# Side-chain replacements in an antibody against a bacterial nucleotidyltransferase domain protein

The starting design was an antibody Fv directed at a bacterial nucleotidyltransferase domain protein.

Target: MPINEEILKIKDIILNSVDCERIYLFGSYAYGTPTADSDYDFYVVLKDDFPEKPIIAMEMINRSLMNFNTRMPIDVLANYKNRFEYRSSQPTIERKINKEGILLYG

Starting design: VH: QVHLVQSGAEVKEPGSSVTVSCKASGGSFRRRVISWVRQAPGQGLEWMGGILIARGLTTSAQRFQGRVTFTADESTTTVYMDLSSLRSDDTAVYYCARGLGELPPNSKEIRNEPFDSWGQGTLVTVSS VL: EIVMTQSPATLSLSSGERATLSCRASRSVYISLAWYQQKPGQAPRLLIYDIFIRDTGFSARFAGSGSGTEFTLTISSLQSEDSAIYYCQQSRKGEPATFGQGTKVEIK

A model of the two together, with the target as the first chain:
């Protein structure tokens, strides 16, 4: 499993930044094909009653990550639980994440 | 450095109640979960529940529901565990312990977490 | 609730040997697995969290591994100060926290 200490530390920063249901790792690190140019890709499933829009949640998380020292670019996506579940029923990135992503929290 | 200092040992009669205090110092306390774990003599560890001070949220293990209450005094950074209807099998060392993560502002629920700091323990002996 | 089962109950080894401690969960705990060290008369001390992240102050001799329901703590070169009881703990979201019953490690 390609999970490393950096990935888990980023997961903790996300957990301490926003109130969420799940955190997935996706992309090349989750699917087993990372290169030197790969990003860490996270998807945050927010609680449906999260008080801000998903774009604001992503901004909050990125602000908390500003002081985390890593050479890897970090990409964070977010959506409310009901929207994640609806999009998972459609041919979307969320369907792949729900099926093949690595659940780090939830 | 975070320090958790607990109140002293207690000897209690069956049927009575005990309050164990846990004073936190040396860091932010308000958005941390303080949990309680007990250990009977020669036995393993048993989680009892905990409290998030910032919002007064509590959780307790089903075994202790109805007998345990967690409270906090934010002004003194102290949490309290009240255990009632004591029995001889409640004899144990009671630890307070701090959860690893700091919860988001205005969090609405307690996260279960590992415990990165522990109090020194409080022996509660329930005479038979 | 999730039952955590540790083996062996006691592990007696010579200084310098490799110790291997096992922890099994009755249901998947995903990544939410921690290890604690407890010496006589002391509170437990967090050793490892999230399966393999060592807490500050523990030697690289301590390593965690596993996934899902099966987890291992390895001490690569056992030192006299490692004599203690080791507990695993799950903290899966939505579950009450539970501990294994412990493995006592002793030096012959």
């Amino acid at each position: 499993m390609p999970i490393n200490e950096e990935i888990l530390k980023i997961k903790d920063i996300i957990l301490n930044s926003v109130d969420c249901e799940r955190i997935y790792l996706f992309g090349s690190y989750a699917y087993g094909t990372p290169t030197a140019d790969s990003d860490y890709d996270f998807y945050v499933v927010l609680k449906d009653d999260f008080p801000e829009k998903p774009i604001i949640a992503m901004e909050m998380i990125n602000r908390s990550l500003m002081n985390f020292n890593t050479r890897m670019p970090i990409d964070v996506l977010a959506n409310y639980k009901n929207r994640f579940e609806y999009r998972s029923s459609q041919p979307t990135i969320e369907r792949k994440i729900n099926k093949e992503g690595i659940l780090l929290y939830g | 450095q975070v320090h958790l200092v607990q109140s002293g040992a207690e000897v209690k009669e069956p049927g009575s109640s005990v309050t164990v205090s846990c004073k936190a110092s040396g860091g932010s306390f308000r958005r941390r979960v303080i949990s309680w774990v007990r250990q009977a003599p020669g036995q393993g560890l048993e989680w009892m529940g905990g409290i998030l001070i910032a919002r007064g949220l509590t959780t307790s293990a089903q075994r202790f529901q109805g007998r345990v209450t967690f409270t906090a005094d934010e002004s003194t950074t102290t949490v309290y565990m009240d255990l009632s209807s004591l029995r001889s099998d409640d004899t144990a060392v009671y630890y307070c312990a701090r959860g690893l993560g700091e919860l988001p502002p205005n969090s609405k629920e307690i996260r279960n977490e590992p415990f990165d700091s522990w109090g020194q323990g409080t022996l509660v002996t329930v005479s038979s | 609730e999730i039952v955590m089962t540790q083996s062996p109950a006691t592990l007696s080894l010579s200084s310098g040997e490799r110790a291997t401690l096992s922890c099994r969960a009755s249901r998947s705990v995903y990544i939410s697995l921690a290890w604690y060290q407890q010496k006589p008369g002391q509170a437990p001390r967090l050793l490892i969290y999230d399966i393999f992240i060592r807490d500050t102050g523990f030697s690289a001799r301590f390593a965690g591994s596993g996934s899902g329901t099966e987890f291992t703590l390895t001490i690569s070169s056992l030192q006299s100060e490692d004599s203690a009881i080791y507990y695993c703990q799950q903290s899966r979201k939505g579950e009450p926290a539970t501990f294994g019953q412990g493995t006592k490690v002793e030096i012959k």

Every structure here, like every gain, loss or lack of change, was calculated rather than measured. Heavy- and light-chain residues carry the prefixes H: and L:, and target residues have none. Numbering runs sequentially along each chain, not by an antibody scheme.

The light chain lay across a target helix and a strand. L:F52 and L:I53 rested on E5 and L8, L:I31 touched L8 and L104, and L:Y30 met L103. L:D50 formed a salt bridge with K11, and L:K93 with E21.

The heavy chain engaged through CDR-H3, with H:P104 against N16, S17 and V18, and H:R111 hydrogen-bonded to N16 and the L15 backbone. H:K108 and H:E109 paired with D49 and K47, respectively.

Each trial was compared with the parent sequence, the best design up to that point.

## Trial 1: H:K108→F + L:D50→Y + L:I53→R + L:K93→F

This combination was predicted to be very harmful, and it yielded no reliable pose. It removed the charges that had paired with D49, K11 and E21, a plausible cause, although no single replacement could be blamed.

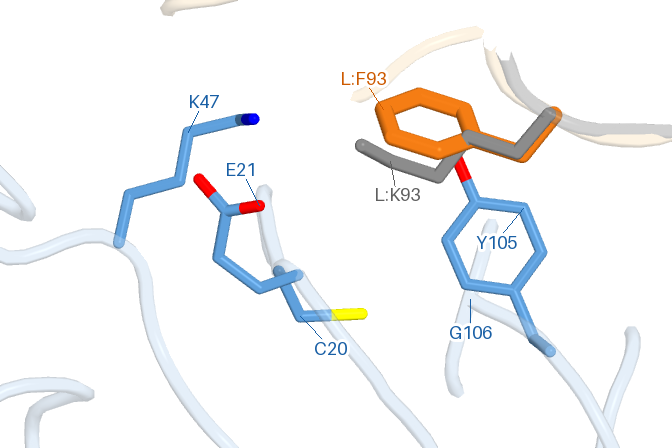
L:K93→F laid onto the parent's pose near E21, K47 and Y105, with the old side chain gray, the new one orange and target residues blue. Here and below, any dashes link polar atoms that lie close in one sampled model; some don't hold up in repeat predictions, and the text doesn't count them.

## Trial 2: H:R31→Y + H:S107→V + L:F52→Q + L:K93→R

The prediction was strongly harmful, with the binder's placement left uncertain. Both heavy-chain positions had only grazed the target, and arginine kept the charge of L:K93. Polar glutamine may have been a poor substitute for L:F52 against I3 and L8, but it was not tested alone.

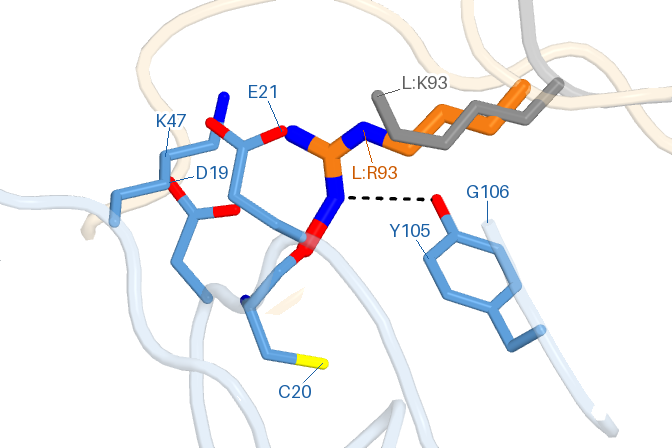
L:K93→R beside E21, K47 and Y105.

## Trial 3: H:R31→G + L:Y30→W + L:I31→V + L:D50→R

Together these were predicted to be very harmful, and no dependable complex emerged. Arginine at L:50 would put a positive charge beside K11, and tryptophan would add bulk at L103. Either might have contributed.

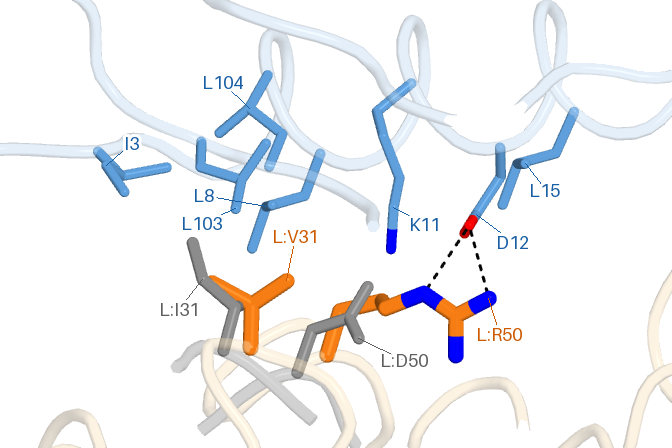
L:D50→R and L:I31→V near L8, K11, D12 and L104.

## Trial 4: H:R111→V

This replacement alone was predicted to be severely harmful. Arginine had hydrogen-bonded to N16 and the L15 backbone while lying against L15 and Y105. Valine is short and its side chain cannot donate hydrogen bonds, which probably explains why the model no longer settled on a pose.

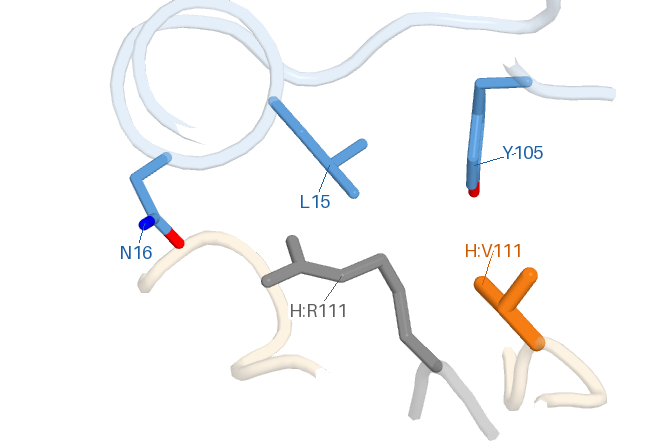
H:R111→V beside L15, N16 and Y105.

## Trial 5: L:I31→V

Valine was predicted to be very helpful and entered the parent sequence. It touched L8 and L104, as isoleucine had. Elsewhere, L:I53 gained contact with K9 and H:R111 lost contact with Y105.

Removing a methyl group may have let the light chain settle more comfortably, though the contacts hardly account for so large a gain. The same replacement had been part of trial 3, showing how a poor combination can conceal a useful change.

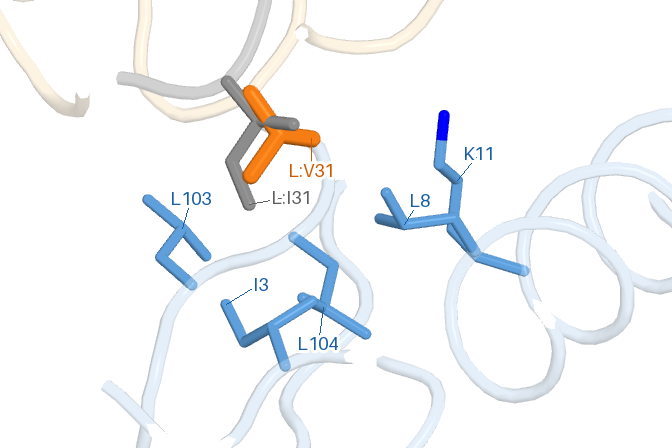
L:I31→V against L8 and L104.

## Trial 6: L:V31→I + L:Y49→G + L:D50→R + L:I53→L

A very harmful effect was predicted, without a trustworthy pose. The set undid the valine gain and again placed arginine where aspartate had paired with K11. It also stripped the ring from framework residue L:Y49, which had only brushed D12.

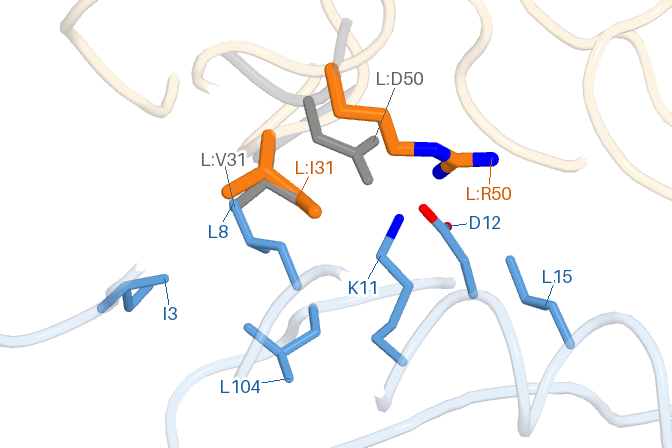
L:V31→I and L:D50→R laid onto the parent's pose near L8, K11 and L104.

## Trial 7: H:N106→G + H:R111→F + L:Y49→S + L:I53→A

These replacements were predicted to be highly harmful and left the docking unresolved. Phenylalanine, like valine earlier, could not supply the hydrogen bonds of H:R111. Alanine at L:53 also offered less surface to E5, L8 and K9, so there may have been several causes.

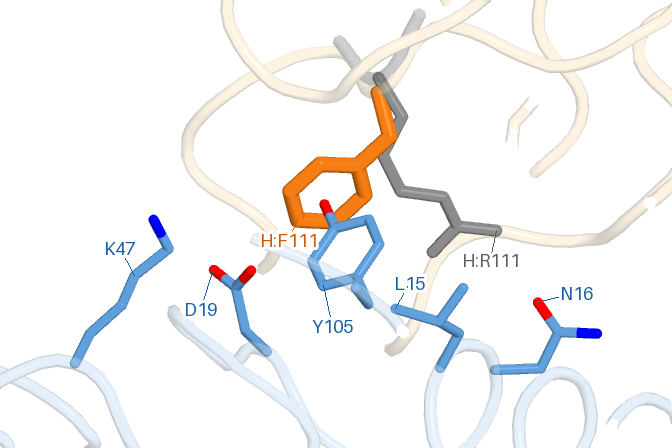
H:R111→F laid onto the parent's pose near L15, N16 and Y105.

## Trial 8: L:F52→Y

Tyrosine was predicted to be harmful. Phenylalanine had covered I3, N4, E5 and L8, whereas tyrosine kept only L8. The added hydroxyl may have been hard to accommodate at the start of the helix, displacing the ring.

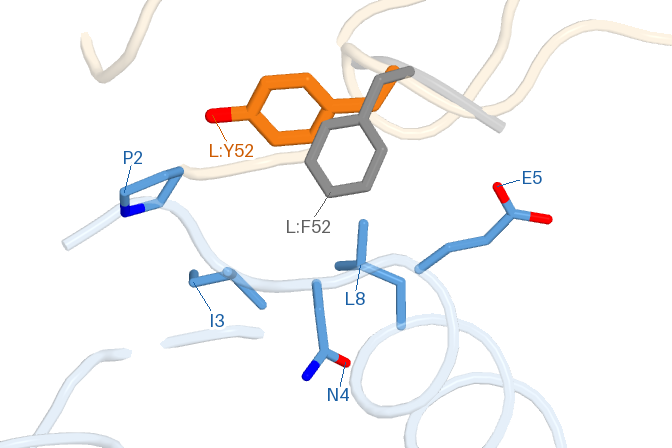
L:F52→Y beside I3, N4, E5 and L8.

## Trial 9: H:N106→M

Methionine was predicted to be harmless but brought no gain, so it was not kept. Asparagine had barely reached D19 and P51, and methionine made no lasting contact, suggesting a peripheral position. Elsewhere, L:F52 touched M1 and H:E109 sat near the like-charged D19.

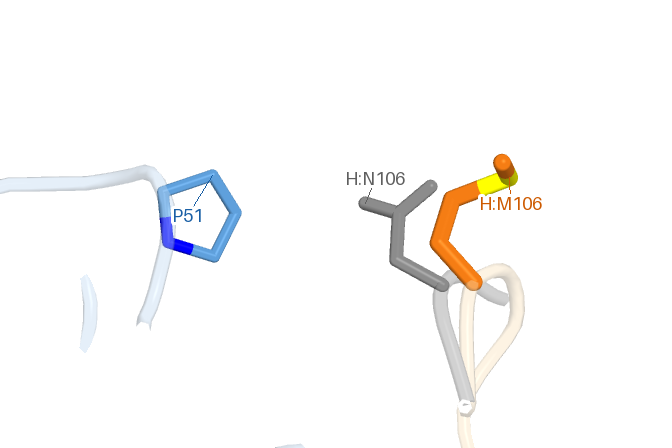
H:N106→M near P51.

## Trial 10: L:Y30→V

This replacement was predicted to be helpful and was carried forward. Tyrosine had touched L103, while valine reached both L103 and L104. H:R111 regained Y105, and L:R92 formed a hydrogen bond to the G106 backbone. A compact aliphatic side chain may have allowed a closer approach to this hydrophobic strand.

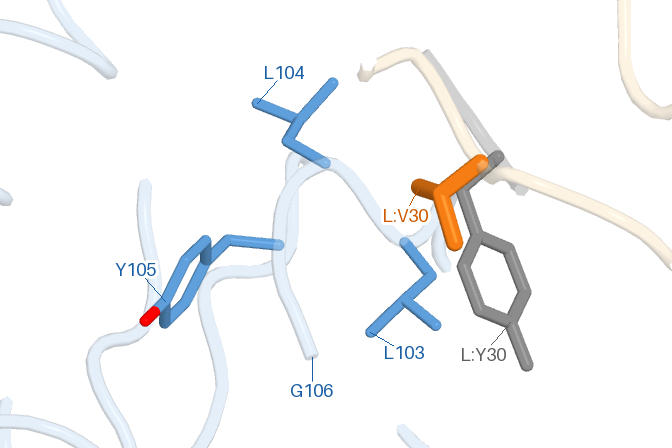
L:Y30→V beside L103, L104, Y105 and G106.

## Trial 11: L:D50→P

Proline here was predicted to be very harmful. It still touched L8 but lost the salt bridge to K11. That pairing apparently mattered more than any repulsion between aspartate and D12, although proline could also have strained the loop.

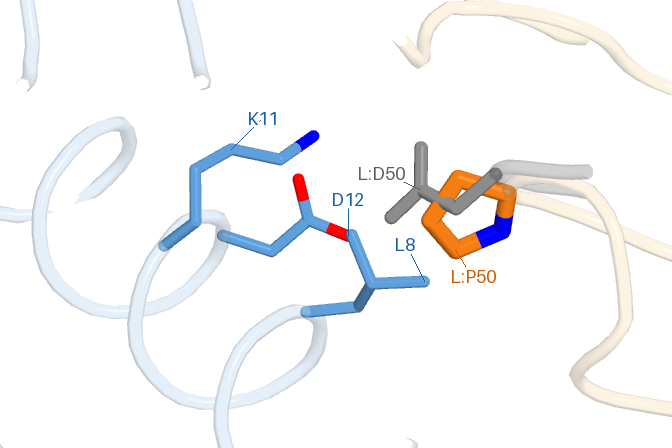
L:D50→P beside L8, K11 and D12.

## Trial 12: H:E102→I + H:N106→H + L:V30→L + L:F52→I

The set was predicted to be helpful, and all of it passed into the parent sequence. Where glutamate had only skimmed N16, H:I102 lay against it and made a hydrogen bond through its own backbone. H:H106 gained contact with P51. L:L30 kept L103 and exchanged L104 for Y105, while L:I52 held N4, E5 and L8 but gave up I3.

The closer fit around N16 may have contributed, but the credit belonged to the group.

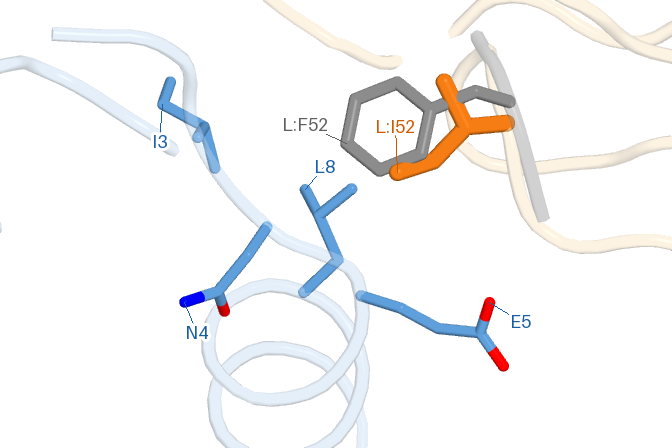
L:F52→I beside I3, N4, E5 and L8.

## Trial 13: H:H106→K

Lysine was predicted to be harmless, with no advantage, and histidine stayed. The P51 contact disappeared at no evident cost, suggesting that it had added little to the preceding gain.

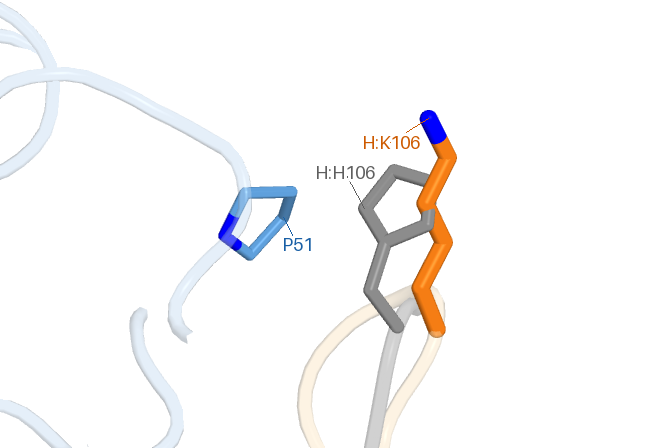
H:H106→K near P51.

## Trial 14: H:P104→H + L:L30→V + L:R92→N + L:K93→L

The predicted effect was strongly harmful, and no convincing pose was found. The group removed the proline nestled against N16, S17 and V18, the arginine bonded to G106 and the lysine paired with E21. Valine at L:30 had served well earlier, making the other replacements likelier causes.

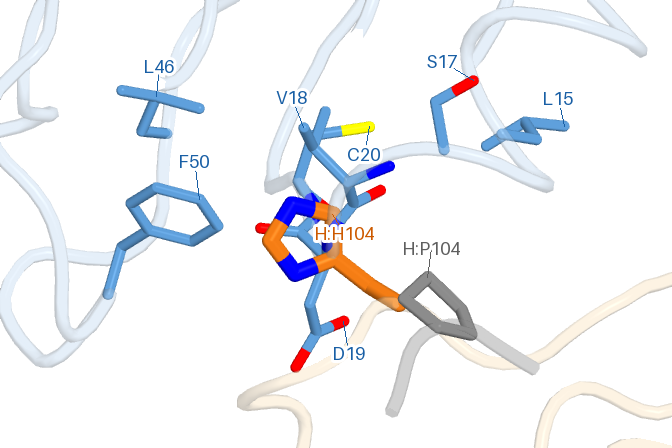
H:P104→H laid onto the parent's pose near S17, V18 and D19.

## Trial 15: L:V31→I + L:Y49→D + L:D50→E + L:I53→V

This group was predicted to be very harmful. L:E50 preserved the K11 salt bridge and remained near D12, but L:D49 added another negative charge there. L:I31 touched L104 without L8, L:V53 lost K9, and H:I102 no longer lay against N16. Charge repulsion and a poorer fit along the helix may both have counted.

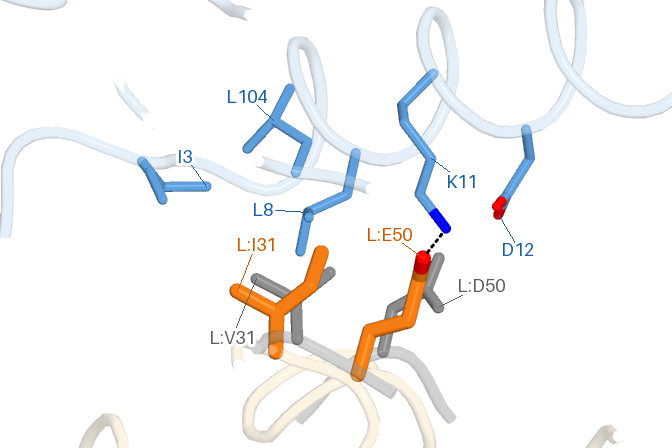
L:D50→E and L:V31→I near L8, K11, D12 and L104.

## Trial 16: H:I102→S + H:P104→L + L:I52→Y + L:I53→E

In combination these were predicted to be severely harmful, and the binder could not be placed with confidence. Both heavy-chain replacements altered residues resting on N16. Tyrosine at L:52 had already been unfavorable in an earlier parent, and glutamate at L:53 would bring a negative charge toward E5. Their separate effects remained unknown.

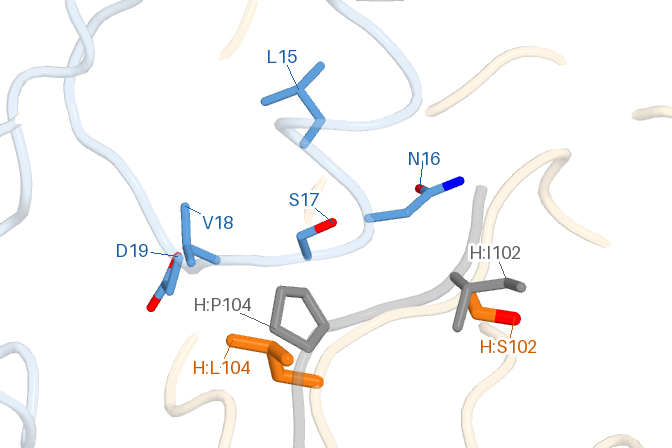
H:P104→L and H:I102→S laid onto the parent's pose near N16, S17 and V18.

## The final design and what the target favors

The best design came from trial 12. It differed from the start by H:E102→I + H:N106→H + L:Y30→L + L:I31→V + L:F52→I and was predicted to be far better, with a confidently modelled interface.

Final design: VH: QVHLVQSGAEVKEPGSSVTVSCKASGGSFRRRVISWVRQAPGQGLEWMGGILIARGLTTSAQRFQGRVTFTADESTTTVYMDLSSLRSDDTAVYYCARGLGILPPHSKEIRNEPFDSWGQGTLVTVSS VL: EIVMTQSPATLSLSSGERATLSCRASRSVLVSLAWYQQKPGQAPRLLIYDIIIRDTGFSARFAGSGSGTEFTLTISSLQSEDSAIYYCQQSRKGEPATFGQGTKVEIK

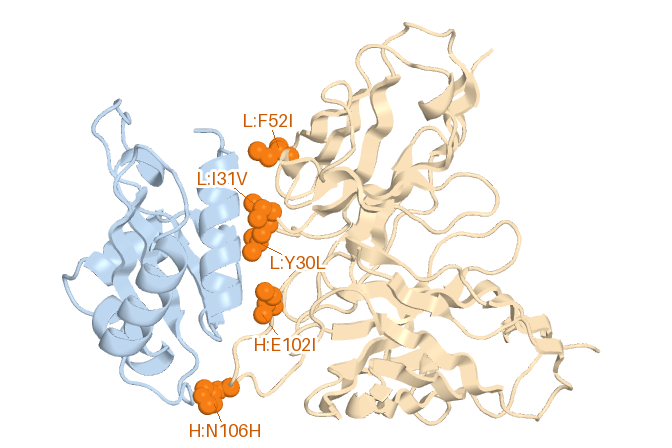
The whole final complex, with the target pale blue, the binder pale orange and side chains that differ from the start shown as orange spheres.

The predictions favored aliphatic side chains over L8 and the L103 to Y105 strand: valine at L:31, valine or leucine at L:30 and, less certainly, isoleucine at L:52 and L:53. They also favored keeping H:R111 to hydrogen-bond with N16 and the L15 backbone, and L:D50 to pair with K11.

The best design also had H:I102 and H:P104 against N16, L:R92 bonded to G106, and salt bridges from H:K108 to D49, H:E109 to K47 and L:K93 to E21. None of these positions was tested alone. H:106 was tolerant of several side chains.

The clearest things to avoid were valine at H:111, proline at L:50, isoleucine at L:31 and tyrosine at L:30 or L:52. On weaker evidence from combined replacements, the predictions also disfavored a positive charge facing K11 and extra negative charge near E5 or D12.